Client: The target is a dehydrogenase from Burkholderiales, possibly just one domain of it: MRYMIIVKASPESEAEAPPDPSMMSAMRAYHAELASAGVLLDFNGLRATRHGWRIEYGADDRRTVTDGPFAETHELIAGYTLIQVRTREEALEWSKRYPNPRSAGSRCAIEVRRVFEMEDLAPGSSIDR

The starting design is a 92-residue minibinder: MDEELRELKRYLRRVADEIERRLGDDPSEEDLDAVLKLLARANARIKVEFRDSEYEEEAEEFIKILASLAKHVFSDPEAFAAELRRLRRAVR

Predicted structure:
């Protein structure tokens, strides 16, 4: 089972403020621990939305490209950690250990989502159960 | 079955080659993160592919080396280098 740990954007991450060194050390230790346990698949920070764009598709398949930055910070992401575990409970326990990315005065959150496997998407994947 | 173990060793030799290419004399923080990702993917792959394999004991030895490399990538360059030499010997 794969889970994505999604770090939500904040005013600090959108400003690309330098991270606190102790928070960086905690994040490295966390990822090293995941890797040592054989559950880490990938992780990255994302640049602020001013470096990105959105493509919106109309009913006529027309595309509209809108450059960042974007203001909906609670909908934006700042990074991710992808893990592979045996159970939902393992994912929950690992996610509880995620270092607090808190910066001064800002709310911070992570969201943990289960990733589709190809067998979950196949027609009739649940029929033989 | 010998081919399964040979393929694993060939894969781990490529992993070791890439680690050495990235680490040079003065690795950047980006290089260390990339090395950690290589180690993480290798460890995760072997744990899944060799579960209940007749080569499970050999695979467990590689998993221990990879886990030790991951533990030291940010904290102990000398221990890391020693474990990398151990990996090289094991995959010859």
């Amino acid at each position: 089972m794969r889970y994505m740990i999604i770090v939500k954007a904040s005013p600090e991450s959108e400003a690309e403020a330098p991270p606190d060194p102790s928070m960086m050390s905690a994040m490295r230790a966390y990822h090293a621990e995941l890797a040592s346990a054989g559950v880490l698949l990938d992780f990255n920070g994302l640049r602020a939305t001013r470096h990105g764009w959105r493509i919106e598709y109309g009913a006529d398949d027309r595309r509209t490209v809108t450059d960042g930055p974007f203001a909906e910070t609670h909908e934006l992401i700042a990074g991710y950690t992808l893990i592979q575990v045996r159970t939902r409970e393992e994912a929950l326990e690992w996610s509880k250990r995620y270092p607090n990315p808190r910066s001064a005065g800002s709310r911070c959150a992570i969201e943990v989502r289960r990733v589709f496997e190809m067998e979950d998407l196949a027609p009739g994947s649940s029929i033989d159960r | 079955m010998d081919e399964e173990l040979r393929e694993l060793k060939r894969y781990l030799r490529r992993v070791a080659d890439e680690i050495e290419r990235r680490l040079g004399d003065d690795p950047s923080e980006e290089d260390l993160d990339a090395v950690l990702k290589l180690l993480a993917r290798a460890n995760a792959r072997i744990k899944v592919e060799f579960r209940d394999s007749e080569y499970e004991e050999e695979a467990e030895e590689f998993i221990k080396i990879l886990a030790s490399l991951a533990k030291h990538v940010f904290s102990d360059p000398e221990a890391f280098a020693a474990e990398l030499r151990r990996l090289r010997r094991a995959v010859r």

Where is the site?

Consultant: It spans the target's helix from R28 to A37, loop residues G38 and L40, and the strand from L41 to N44, along with Q84 and R86. Every structure and every effect on binding here is a computer prediction, and none is measured. Replacements are always in the binder, and each design is built on and compared with the best so far, the reference.

Client: Suppose I say that E to V at position 29 with K to E at position 37 impairs recognition of the target. True?

Consultant: True, predicted recognition is severely impaired, and no reliable pose emerges. In the reference, these helix 2 residues are both engaged: E29 forms a salt bridge with target R28, while K37 hydrogen-bonds to target N44 and the F43 backbone. Glutamate may also be repelled by target D42, but either replacement could be responsible.

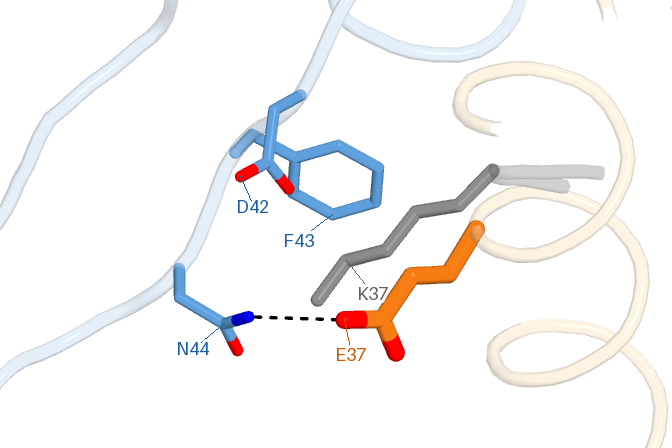
K to E at position 37 near target D42, F43 and N44, with the old side chain gray, the new one orange and target residues blue. In every panel, a dashed line is a polar contact in that particular model; only those that persist from model to model count as bonds in the text.

Client: Does K to S at position 37 with K to N at position 47 bind less well than the reference?

Consultant: Yes, far less well by prediction, with no dependable placement. Binder K47, further along helix 2, normally hydrogen-bonds to the backbone of target A37 and rests against G38. Serine and asparagine may be too short to reach the lysines' partners.

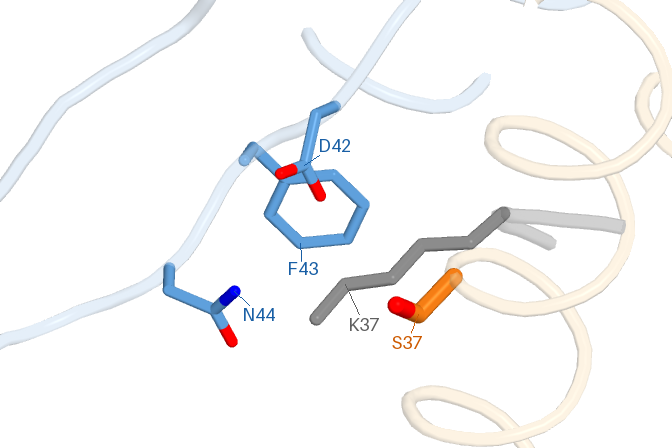
K to S at position 37, beside target D42, F43 and N44.

Client: Does K to H at position 37 undermine what the reference does well?

Consultant: No, it is predicted to keep pace, so the reference stays. Histidine loses the bond to target N44 but keeps the packing and backbone bond with F43. The pose shifts, and binder N43 gains bonds to the backbone of target G38 and L40, which may compensate.

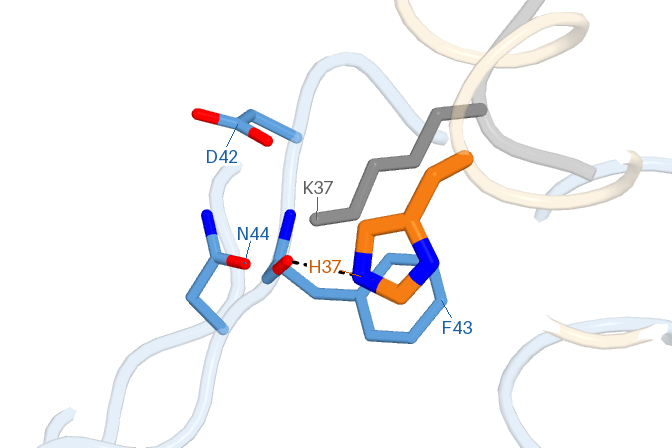
K to H at position 37, beside target D42, F43 and N44.

Client: True or false: L to S at position 36 with A to T at position 67 boosts affinity.

Consultant: False; predicted affinity drops sharply, and the pose is uncertain. Binder L36, on helix 2, nestles among target H31, A32, A35 and F43, while binder A67, on helix 3, sits against target S36. Serine probably gives up hydrophobic packing, and threonine may crowd a close contact.

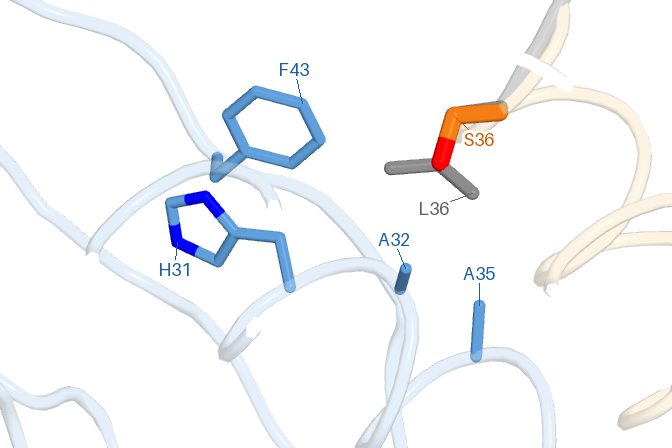
L to S at position 36, laid onto the reference pose with target H31, A32, A35 and F43.

Client: R to A at position 41 would impair recognition. True?

Consultant: True, modelled recognition is impaired. From helix 2, R41 makes a salt bridge with target D42 and a hydrogen bond to the L41 backbone. Alanine makes no lasting contact, which suggests that the long, positive side chain helps hold the strand.

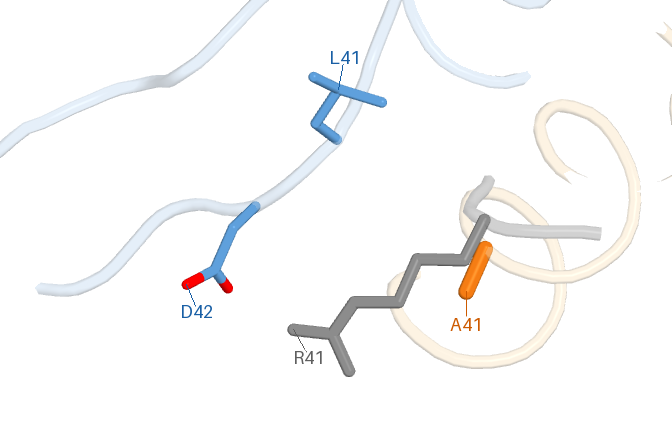
R to A at position 41, with target L41 and D42.

Client: Does A to K at position 40 with R to L at position 41 bind less well?

Consultant: Yes, it is expected to bind much less well, and no convincing pose appears. Binder A40, in helix 2, fits against target A35 and L40, where lysine may lack room. Leucine also cannot supply arginine's polar bonds, so there are two plausible causes.

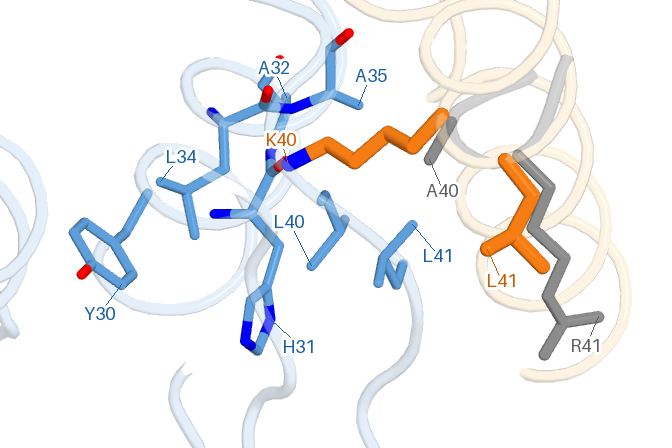
A to K at position 40 and R to L at position 41, laid onto the reference pose near target A35, L40 and L41.

Client: Does L to F at position 36 undermine the reference's fit?

Consultant: Yes, it badly undermines the predicted fit, leaving no trustworthy pose. Phenylalanine is still hydrophobic, so shape is the likely problem: a rigid ring may not fit where leucine lies between the target's helix and F43.

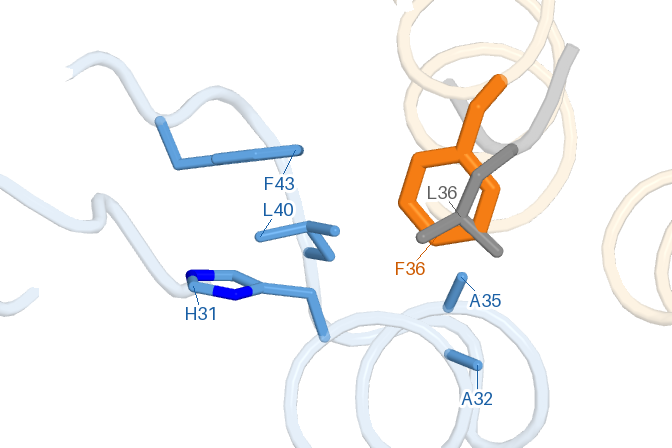
L to F at position 36, among target H31, A32, A35, L40 and F43.

Client: True or false: A to I at position 40 raises affinity.

Consultant: False; computed affinity falls steeply. Isoleucine keeps target L40 and reaches D42 and F43, but loses A35. The pose shifts, and binder R41 loses its bond to the target L41 backbone. The extra bulk seems to push neighbors out of place, so new contacts need not mean a better interface.

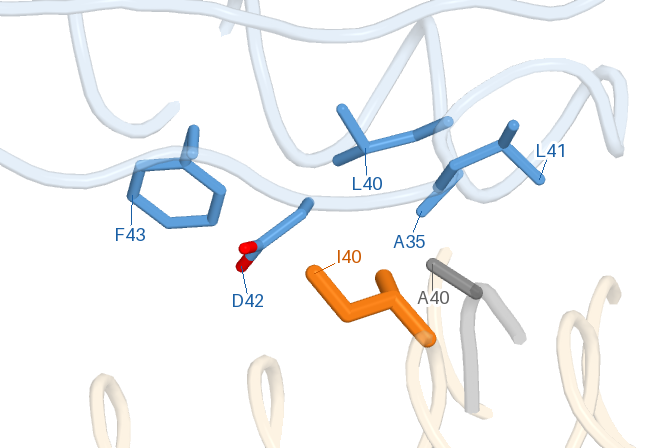
A to I at position 40, with target A35, L40, L41, D42 and F43.

Client: F to Y at position 74 would impair recognition. Is that true?

Consultant: Not true; predicted recognition improves, and this becomes the reference. The helix 3 ring still lies against target R28 and now meets A32 too. Its hydroxyl may suit the polar surroundings of the arginine, though no new hydrogen bond appears.

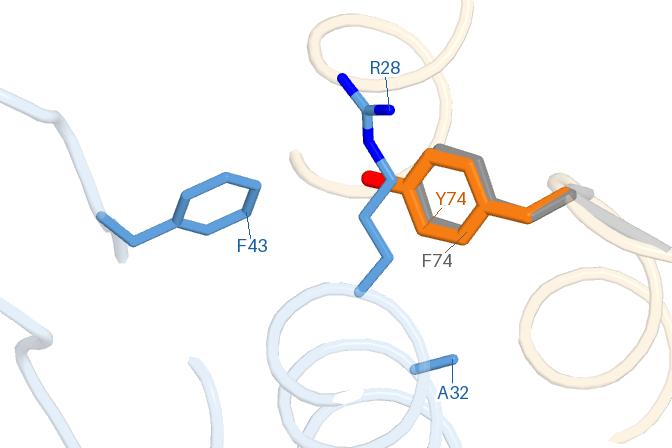
F to Y at position 74, near target R28, A32 and F43.

Client: With Y74 carried forward, does N to A at position 43 plus A to G at position 79 bind less well?

Consultant: Yes, less well in the prediction. N43, on helix 2, bonds to the backbone of target A35 and S36 and leans on G38, whereas alanine only grazes G38. Position 79 has no lasting target contact either way, but glycine could loosen helix 4, so the cause is unresolved.

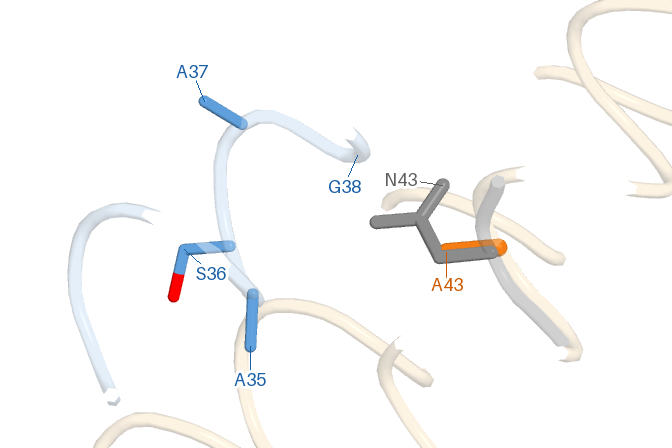
N to A at position 43, beside target A35, S36, A37 and G38.

Client: Does K to A at position 37 with K to R at position 47 undermine the interface?

Consultant: Yes, predicted binding suffers greatly. In this reference, binder K37 also forms a salt bridge with target D42. Alanine loses that and the hydrogen bonds, merely brushing target F43. Binder R47 touches target G38 but lacks lysine's bond to the A37 backbone. Both losses may contribute.

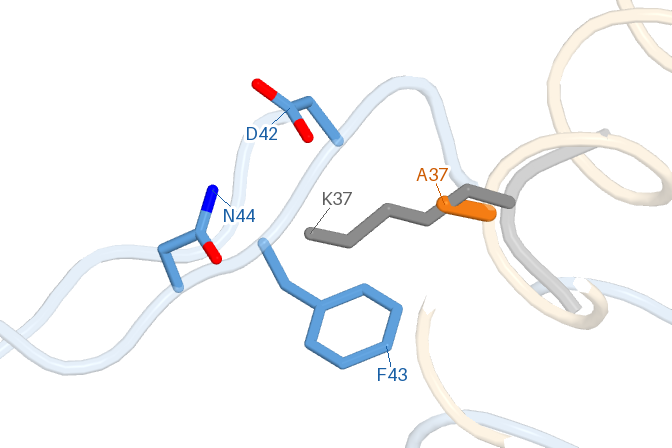
K to A at position 37, beside target D42, F43 and N44.

Client: True or false: Y to R at position 74 boosts affinity.

Consultant: False; expected affinity goes far down. Arginine still contacts target R28, but puts positive charge beside positive charge and loses target A32. Binder D33 also loses a salt bridge that it makes with R28 in this reference. Repulsion is a reasonable explanation.

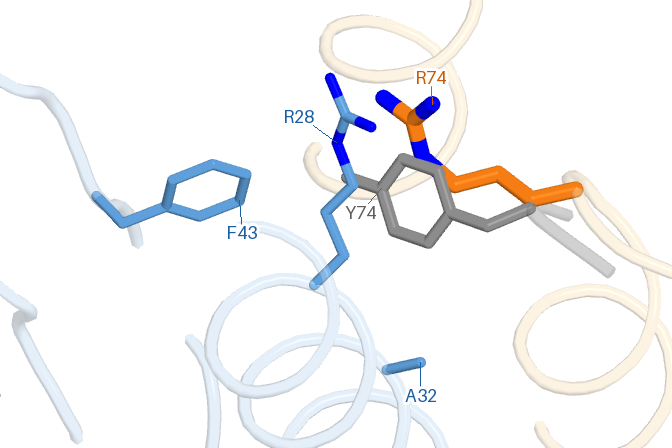
Y to R at position 74, near target R28, A32 and F43.

Client: L to M at position 36 with N to Y at position 43 would impair recognition. True?

Consultant: True, and the predicted loss is large. Methionine keeps target A32 and F43 but misses H31 and A35. Tyrosine lies against target A37 and G38 without asparagine's hydrogen bonds. Binder R41 and K47 also lose their bonds to the target backbone, suggesting that helix 2 seats less well.

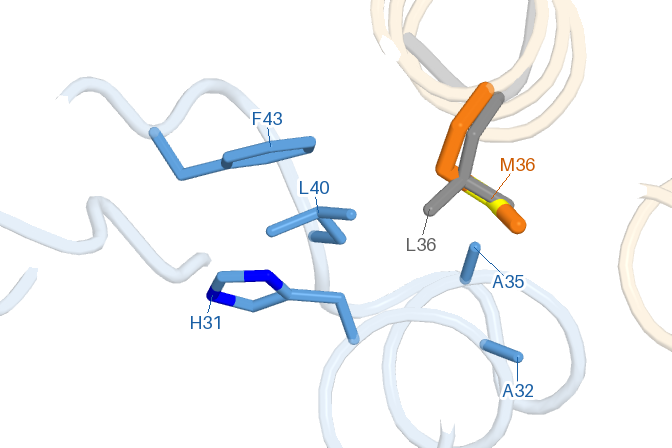
L to M at position 36, among target H31, A32, A35, L40 and F43.

Client: Does the design with D to G at position 52 bind less well than the reference?

Consultant: No, about as well by prediction, and it is not carried forward. Neither residue at this loop position holds a contact with the target, which probably explains the tolerance.

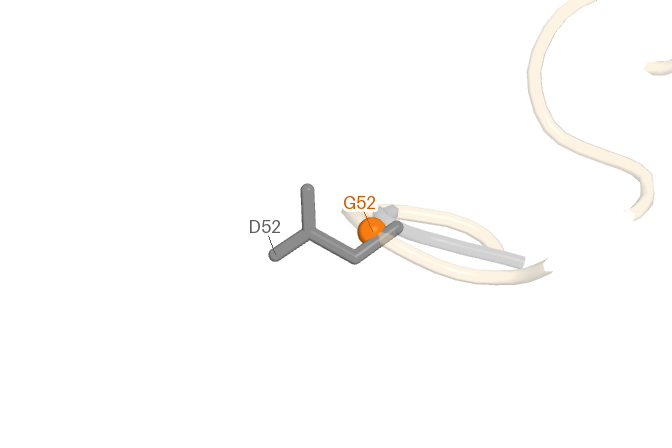
D to G at position 52, with no target residue close enough to draw.

Client: Does N to R at position 43 with Y to F at position 74 undermine the reference?

Consultant: Yes, modelled binding is much weaker. Arginine bonds to the backbone of target G38 instead of A35 and S36, and binder K47 loses its bond to target A37. A large residue may fit this turn poorly. Phenylalanine also undoes the earlier gain, although it touches both target R28 and A32 here, so the A32 contact alone may not explain tyrosine's advantage.

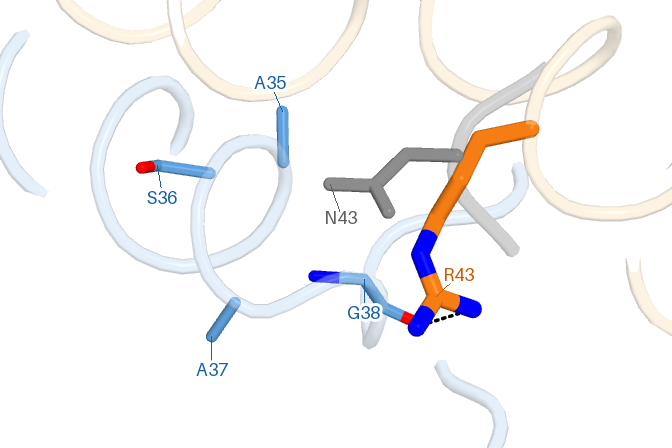
N to R at position 43, beside target A35, S36, A37 and G38.

Client: True or false: L to F at position 36 with A to M at position 70 increases affinity.

Consultant: False; predicted affinity plunges, with no credible pose. Binder A70, on helix 3, sits against target A35 and S36, where methionine could be cramped. But phenylalanine at position 36 is already damaging alone, so this says little about methionine beyond its offering no rescue.

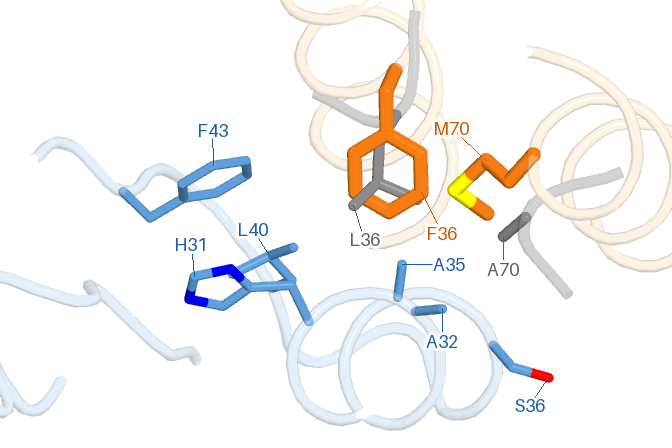
L to F at position 36 and A to M at position 70, with target H31, A32, A35, S36, L40 and F43.

Client: V to E at position 48 with K to L at position 71 would impair recognition. True?

Consultant: Not true; computed recognition improves, and both replacements enter the reference. On helix 3, K71 has no lasting target contact, whereas leucine settles against target S36. Position 48, on helix 2, only skims target Q84 before and after. The added packing is a plausible cause, but neither replacement is tested alone.

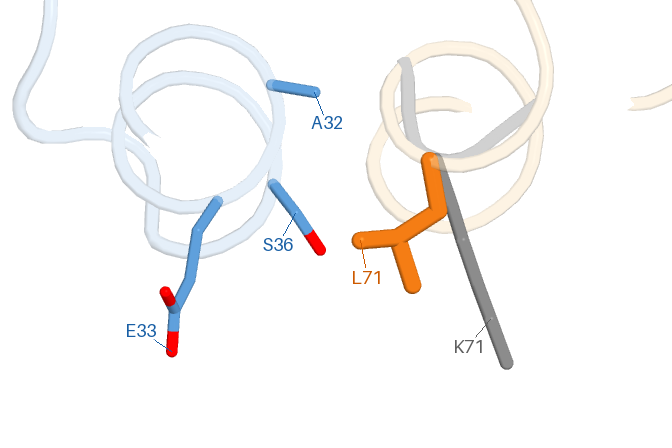
K to L at position 71, near target A32, E33 and S36.

Client: Does the design with N to V at position 43 bind less well than this reference?

Consultant: No, it is predicted to bind about as well, and the reference keeps N43. Valine gives up the bonds to target A35 and S36 but stays against G38. Binder A44 now meets target G38 too, and binder L36 reaches target L40. Compact packing can apparently stand in for those hydrogen bonds.

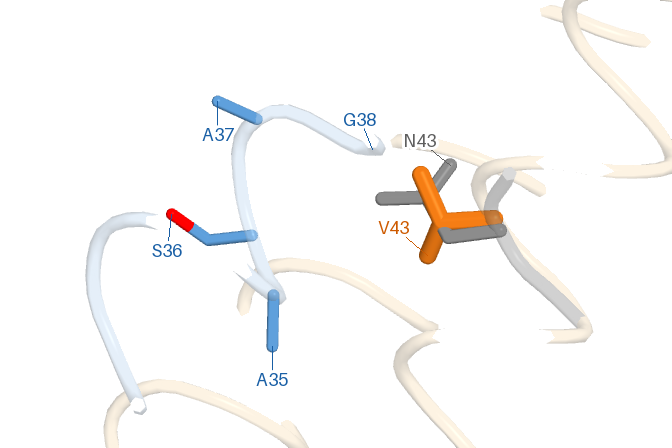
N to V at position 43, beside target A35, S36, A37 and G38.

Client: Which design is best overall?

Consultant: The one combining F to Y at position 74, V to E at position 48 and K to L at position 71. It is predicted to bind far better than the start, with a confidently modelled interface. Its sequence is: MDEELRELKRYLRRVADEIERRLGDDPSEEDLDAVLKLLARANARIKEEFRDSEYEEEAEEFIKILASLALHVYSDPEAFAAELRRLRRAVR

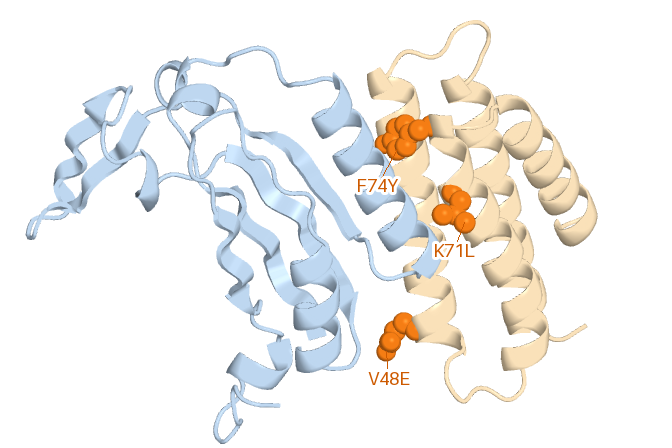
The whole final complex, with the target pale blue, the binder pale orange and side chains that differ from the start as orange spheres.

Client: What does this target want from a binder?

Consultant: The predictions favor a closely fitted helix 2, with leucine at position 36 between the target's helix and F43, and a small alanine at position 40. Along the target strand around D42, they favor hydrogen-bond donors: arginine at position 41 and lysine at position 37, where histidine also serves. Position 43 suits a compact asparagine or valine against target G38. Binder E29 and K47 supply flanking polar contacts, though neither is tested alone.

On helix 3, they favor tyrosine at position 74 against target R28, and leucine at position 71 against target S36, the latter supported only together with glutamate at position 48. They argue against an aromatic ring at position 36, bulk at position 40, trimming position 41 to alanine, and positive charge facing target R28. Short or acidic residues at position 37 and large ones at position 43 also look unfavorable, though that evidence comes only from paired replacements.